A protein surface built largely from helices with small or polar side chains poses a chemical problem: a binder must bury enough nonpolar area to hold on, without stranding polar groups away from water. Here that surface belonged to a stress-response A/B barrel domain-containing protein from Sulfoacidibacillus, and the binder was a nanobody. All structures and binding effects described below were computed, and none was measured.

Target sequence, possibly one domain of the protein: MVEHVVLIKWKADVSEAEKQHLLESLKALRDQIEGIQELRVGHNFSARSLGYDAGLVVTFADVESLSSYGPHPLHQKVAVRLNQAADLLALDFHPL

Starting nanobody: EVQLVESGGGLVQAGGSLRLSCVASGITVSDNDFAWYRQPPGNERDWVATIRGDQTFYADSVKGRFTVSRDNAKNTLYLQMNSLEPEDTATYYCWDWDEYIWGQGTLVTVSS

Predicted starting complex, target first:
């Protein structure tokens, strides 16, 4: 099992409409891409976050499923725009 | 401009070996995570191998036969393919996980 975690810090010039669109687009991937076991995205409410505004957690069965997700056309469409709109920090781990 | 350029593909007999190269420009290969994918004729792209820091991961179909590596001095990724089989015939692509870009691909044909 692999947990794919992404922290999202929006750039200054990004509209609220674009932020909402990108988060909804990430959420929609759950039903569009095979191999996703769970997908959760949400707004940060913690003060101890170094300015990160949102988070994404995606659960995969294995590294192969994560590797199929990365270049998947529907993910790539969202990820390119997300990278342009935000500073991202990614973390992948096997649960202990 | 970030670019990935694959080379080293060609025709090889079953049982043979081939080394593919992916030369990166506009980025430093030691800073990013990369993977190799292949697209057999008439099929979808399949994951082959990933290199991430000092870790490597392989699809079951290539484990023990293929080795992914990088040469930071040449800013180049390699895929060493040994014990090639006709089922390995595909266009091979390198992929940058950080930039979300593909190379142009290099064709490998394995004849029986």
């Amino acid at each position: 099992m692999v947990e794919h975690v992404v922290l999202i810090k929006w750039k200054a010039d990004v509209s609220e409409a674009e932020k909402q669109h990108l988060l909804e687009s990430l959420k929609a991937l759950r039903d569009q891409i095979e191999g996703i076991q769970e997908l959760r995205v949400g707004h940060n409410f913690s003060a101890r976050s170094l300015g990160y505004d949102a988070g994404l957690v995606v659960t995969f069965a294995d590294v192969e499923s994560l590797s199929s997700y990365g270049p998947h056309p529907l993910h790539q469409k969202v990820a390119v725009r997300l990278n342009q709109a935000a500073d991202l920090l990614a973390l992948d781990f096997h649960p202990l | 401009e970030v670019q990935l350029v694959e080379s080293g593909g060609g025709l090889v007999q079953a049982g043979g070996s081939l080394r593919l190269s992916c030369v990166a420009s506009g980025i430093t290969v030691s800073d990013n995570d990369f993977a190799w994918y292949r697209q057999p004729p008439g099929n979808e792209r399949d994951w082959v191998a990933t290199i991430r820091g000092d870790q490597t991961f392989y699809a079951d179909s290539v484990k023990g036969r293929f080795t992914v590596s990088r040469d930071n001095a040449k800013n180049t990724l390699y895929l060493q393919m040994n014990s090639l089989e006709p089922e390995d015939t595909a266009t091979y692509y390198c992929w940058d996980w950080d930039e979300y870009i593909w190379g142009q691909g290099t064709l490998v044909t394995v004849s029986s």

Residues are numbered sequentially along each chain, not by an antibody scheme. Every replacement was made in the binder, on the best design so far, called the baseline. The first baseline had no reliably predicted position on the target.

## Trial 1: T50L/F57H

The paired CDR2 replacements T50L/F57H improved predicted binding and became the baseline. The binder now had a credible pose, with H57 against target V63 and L50 just brushing target V63 and S67. Both side chains could plausibly cover an exposed valine, but neither could be credited alone.

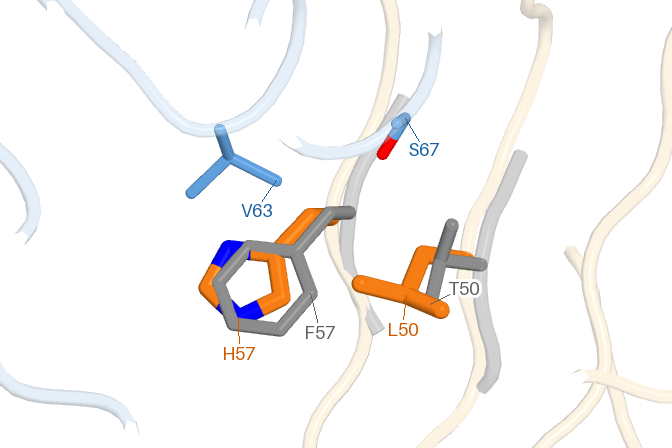
T50L/F57H beside target V63 and S67, with old side chains in gray, new ones in orange and target residues in blue. The close-ups each come from a single predicted structure, whose polar contacts are dashed; the text counts only contacts that most of the models share.

## Trial 2: R52L

Predicted binding fell with R52L, also in CDR2. The arginine had lain against target D92 and formed a salt bridge with it; the variant could not be placed reliably. Leucine probably suited this spot poorly because it brought nonpolar bulk toward a carboxylate.

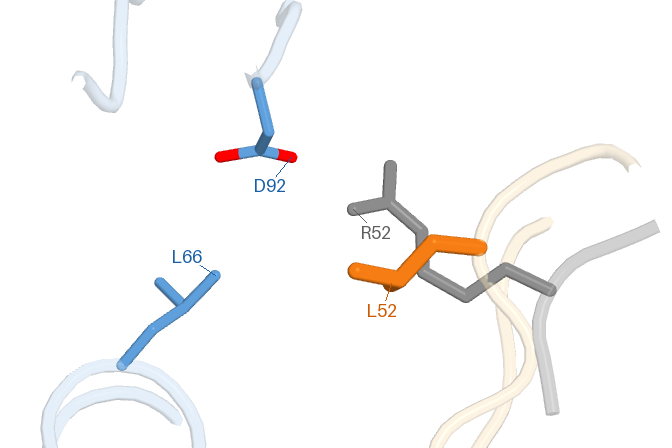
R52L with target L66 and D92.

## Trial 3: W97V

W97V, in CDR3, scored below the baseline. The tryptophan had rested on target L66 and G70, and without it the pose became uncertain. Glycine leaves a helix's backbone exposed for a flat ring to cover, which a short valine presumably could not do.

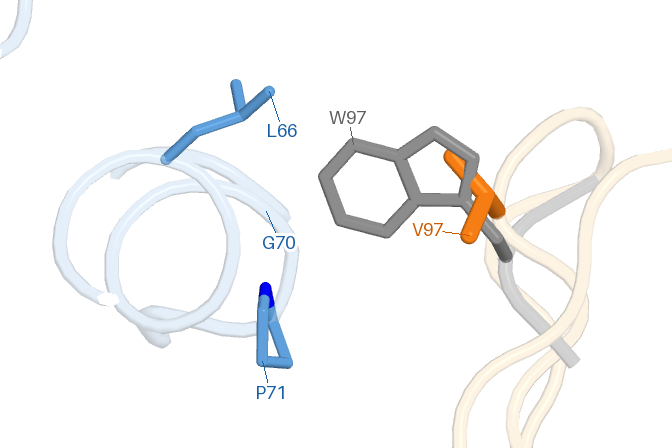
W97V near target L66, G70 and P71.

## Trial 4: W95Q

Another CDR3 replacement, W95Q, greatly reduced predicted binding. W95 had packed against target P71 and Q76, whereas the variant had no dependable pose. Aromatic rings stack well on proline, and flexible, polar glutamine was probably a poor substitute.

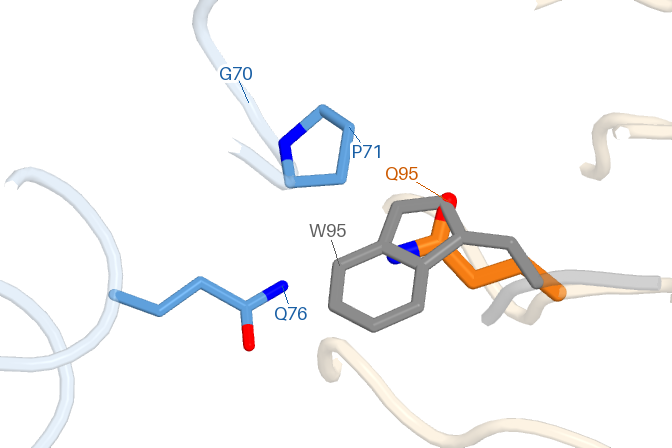
W95Q with target G70, P71 and Q76.

## Trial 5: R52Y/H57A

Together, R52Y/H57A scored far below the baseline. The pair removed both the salt bridge to target D92 and the ring covering target V63, and no clear pose emerged. Either change, or both, could have been responsible.

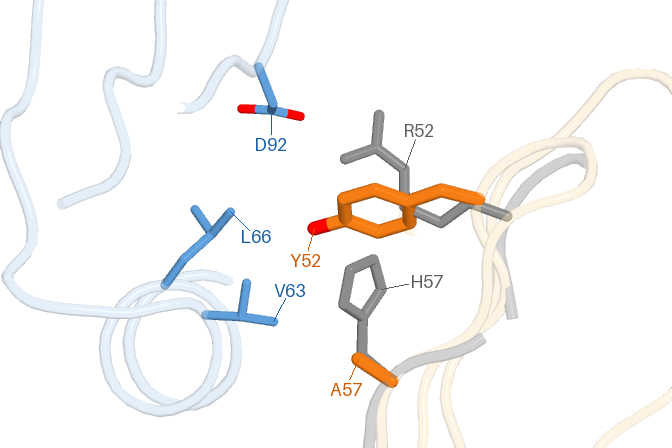
R52Y/H57A alongside target V63, L66 and D92.

## Trial 6: H57W/W97S

With H57W/W97S, predicted binding was reduced. The binder's placement became doubtful once the ring on target V63 was enlarged and the one on target L66 and G70 was removed. Since trial 3 had also suffered without W97, this said little about tryptophan at 57.

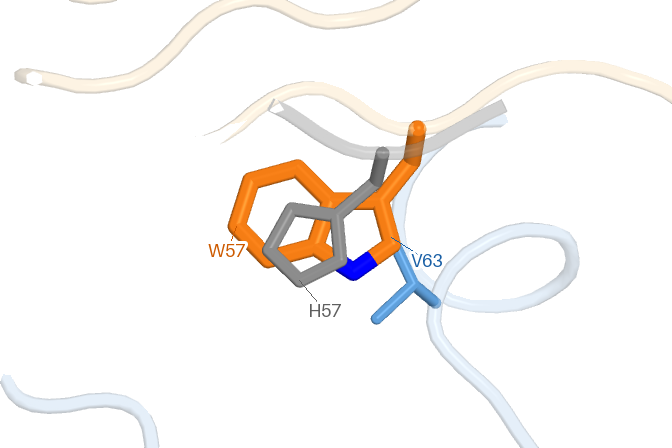
H57W, from the pair H57W/W97S, beside target V63.

## Trial 7: L50I/W95R

L50I/W95R brought a large drop in predicted binding. L50 had only grazed target V63 and S67, while W95 had pressed on target P71 and Q76; the variant lacked a trustworthy pose. Trial 4 made the lost tryptophan the likelier cause, although isoleucine was not tested separately.

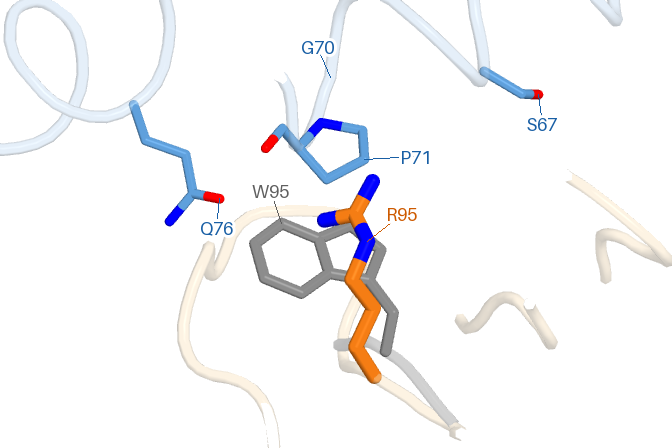
W95R near target S67, G70, P71 and Q76, with the variant laid onto the earlier design's pose.

## Trial 8: R52H/W95S

The combination R52H/W95S scored far below the baseline, and its position on the target was unresolved. Histidine is shorter than arginine and mostly uncharged, so it was unlikely to keep the bridge to target D92. Serine could hardly cover target P71 and Q76. Their effects could not be separated.

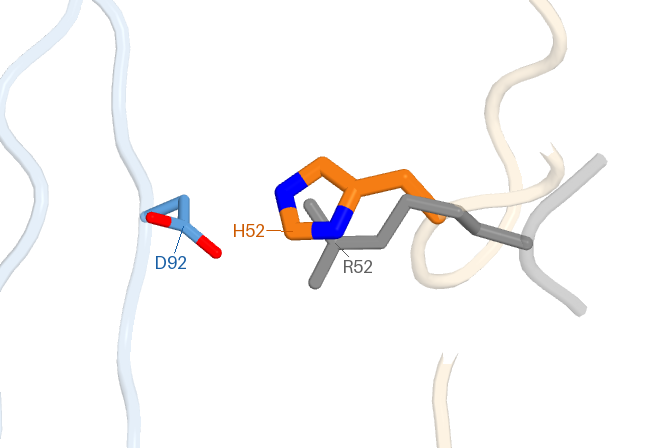
R52H, from the pair R52H/W95S, beside target D92.

## Trial 9: Y100N

In CDR3, Y100N sharply reduced predicted binding. The tyrosine had lain against target H75 and A79, and no reliable pose survived its removal. Small, polar asparagine probably offered too little surface to cover this stretch of helix.

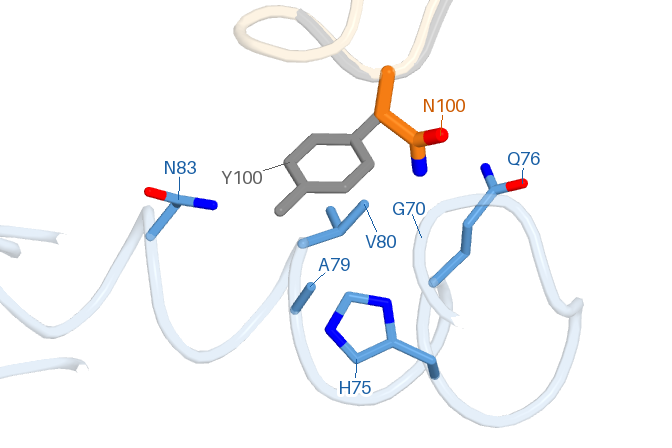
Y100N near target G70, H75, Q76, A79, V80 and N83, with the variant laid onto the earlier design's pose.

## Trial 10: Y100E

Y100E likewise scored far below the baseline, leaving the pose uncertain. A carboxylate now replaced the ring that had met target H75 and A79. That both polar substitutes fared badly suggested a need for aromatic or nonpolar surface here.

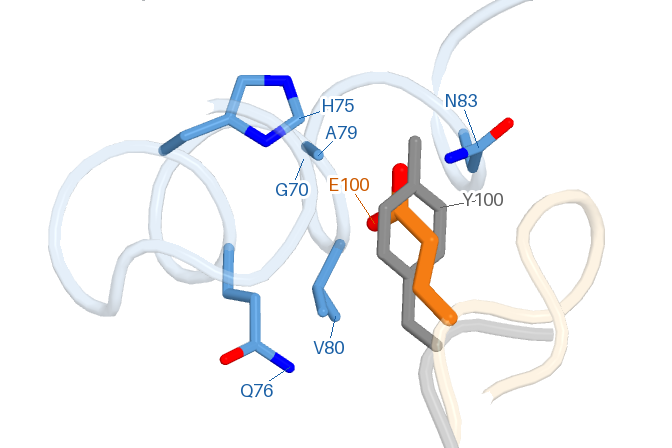
Y100E with target G70, H75, Q76, A79, V80 and N83.

## Trial 11: D98R

Predicted binding improved greatly with D98R, in CDR3, and the replacement was carried forward. The aspartate had made no consistent contact, whereas R98 formed a backbone hydrogen bond to target N83. Framework W47 gained a hydrogen bond to target S67, and W95 gained one to target Q76 along with packing on target G70. Binder Y100 lost its packing on target H75. With no salt bridge to explain the gain, the charge reversal may have acted indirectly, by reseating the loop.

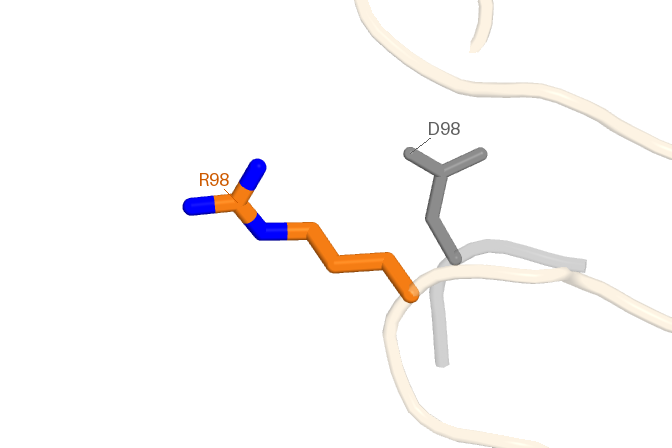
D98R, with no target residue close enough to be drawn.

## Trial 12: E99R

The neighbouring charge reversal, E99R, scored below the new baseline. The glutamate had just reached target N83, but arginine found no lasting partner. Binder Y100 regained target H75 while losing a backbone hydrogen bond to target Q76, hinting that the loop had shifted. Extra positive charge was evidently no general remedy.

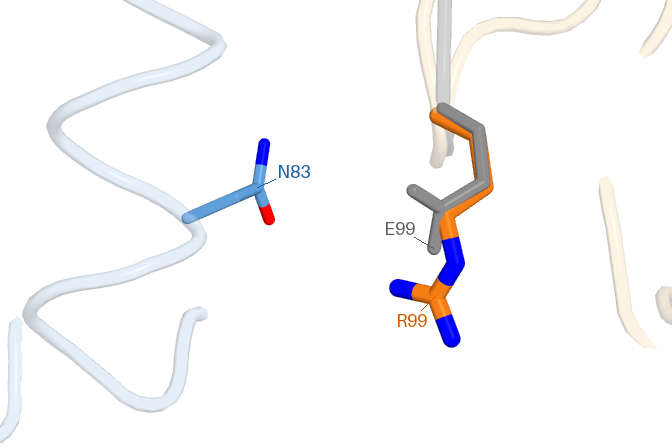
E99R beside target N83.

## Trial 13: W97Y

W97Y reduced predicted binding by a wide margin. Although still aromatic, the variant had no convincing pose. Tyrosine's single ring and hydroxyl apparently could not reproduce the fit of the broader indole on target L66 and G70.

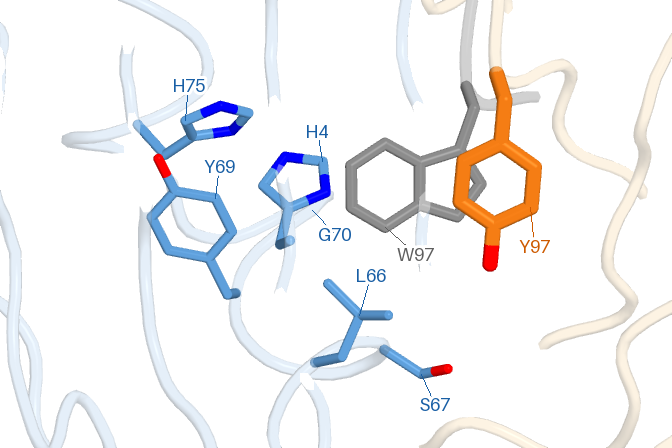
W97Y among target H4, L66, S67, Y69, G70 and H75.

## Trial 14: W97V

Repeated on the baseline containing R98, W97V scored far below it. Removing the indole from target L66 and G70 again left the binder's placement unclear, so the gains of trial 11 had not made this tryptophan dispensable.

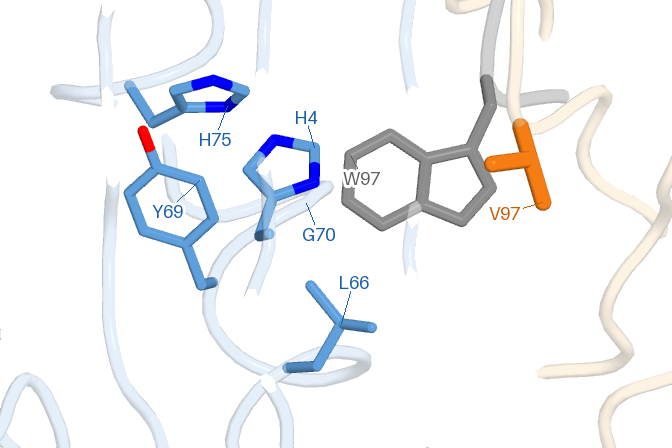
W97V among target H4, L66, Y69, G70 and H75.

## Trial 15: E99I

A large reduction in predicted binding followed E99I. Isoleucine lost the glutamate's faint contact with target N83, and two hydrogen bonds disappeared: binder W95 to target Q76, and the R98 backbone to target N83. As in trial 12, the damage appeared at other residues, suggesting that E99 helped to shape CDR3.

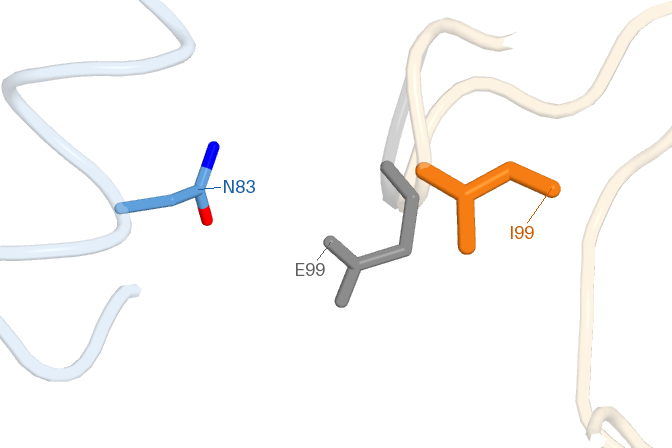
E99I beside target N83.

## Trial 16: R52G

R52G greatly improved predicted binding and became the baseline. Glycine gave up the packing and salt bridge with target D92 and made no regular contact itself. However, binder L50 now packed properly on target V63, and W97 reached target H4. Removing the side chain, or freeing the backbone, may have let the binder settle closer. This also fitted the earlier leucine, tyrosine and histidine variants, which had sacrificed the charge while keeping bulk.

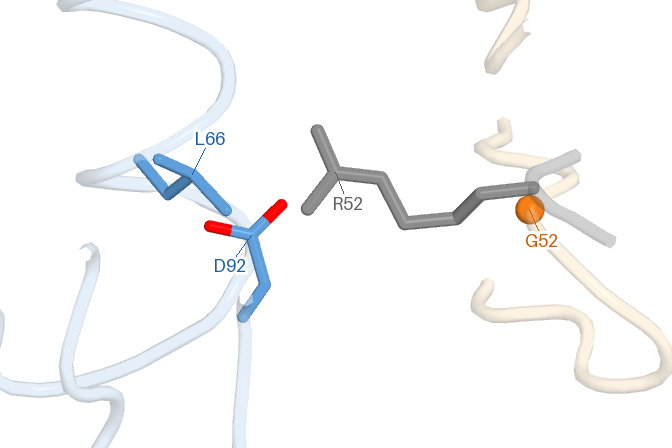
R52G with target L66 and D92.

## Trial 17: L50T/H57Y

L50T/H57Y scored far below the baseline. Threonine traded packing on target V63 for a hydrogen bond to target S67. Tyrosine kept the histidine's packing on target V63 and H94 and added a hydrogen bond to the latter. Elsewhere, binder Y100 gained target N83, while W97 lost target H4. The new hydrogen bonds apparently did not repay the lost packing, though neither replacement could be blamed alone.

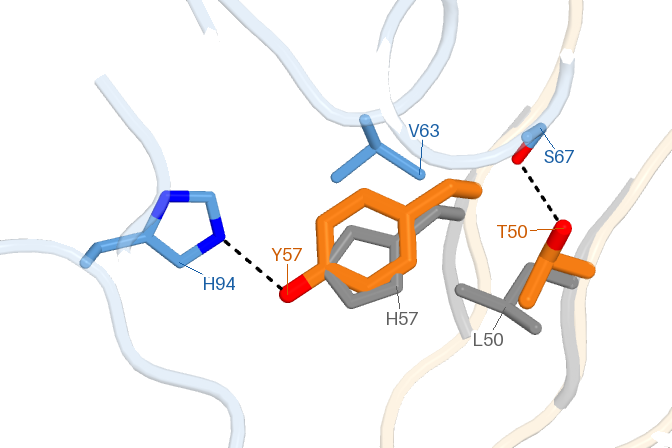
L50T/H57Y with target V63, S67 and H94.

## Trial 18: E99R/Y100F

Predicted binding was essentially unchanged by E99R/Y100F, and the baseline stayed. Arginine again lost the light contact with target N83. Phenylalanine kept the packing on target Q76 and A79 and added target H75, but lacked the backbone hydrogen bond to Q76. Binder W97 also gained target Y69. The tyrosine hydroxyl thus seemed dispensable, although opposing effects of the two replacements might have cancelled.

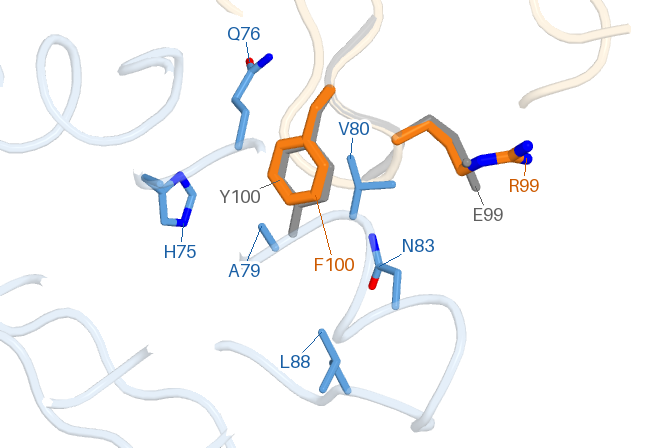
E99R/Y100F near target H75, Q76, A79, V80, N83 and L88.

## What this target wants

The best design, from trial 16, carried T50L/R52G/F57H/D98R. It had a confidently modelled interface and scored far above the start.

Final nanobody: EVQLVESGGGLVQAGGSLRLSCVASGITVSDNDFAWYRQPPGNERDWVALIGGDQTHYADSVKGRFTVSRDNAKNTLYLQMNSLEPEDTATYYCWDWREYIWGQGTLVTVSS

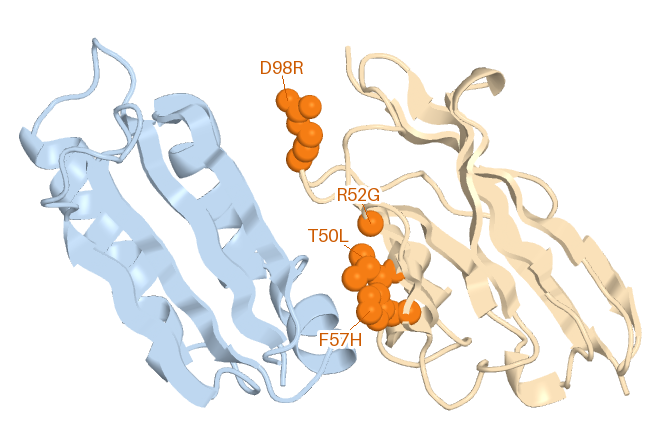
The whole final complex, with the target in pale blue, the binder in pale orange and side chains that differ from the start as orange spheres.

The predictions favored broad aromatic side chains in CDR3: tryptophan at 95 over target G70, P71 and Q76, tryptophan at 97 over target H4, L66 and G70, and tyrosine, or possibly phenylalanine, at 100 over target Q76 and A79. Binder L50 and H57 together covered target V63. Framework residues, never varied, completed the interface: Y37 and W47 hydrogen-bonded to target S67, and W102 lay on target P71.

Around those contacts, the predictions favored glycine at binder position 52, arginine over aspartate at 98, and keeping glutamate at 99. They disfavored smaller or polar substitutes for the CDR3 rings, bulk at 52, and the paired change that exchanged packing for hydrogen bonds near target V63. Binder D33 remained close to the like-charged target D92, a possible liability that no trial addressed.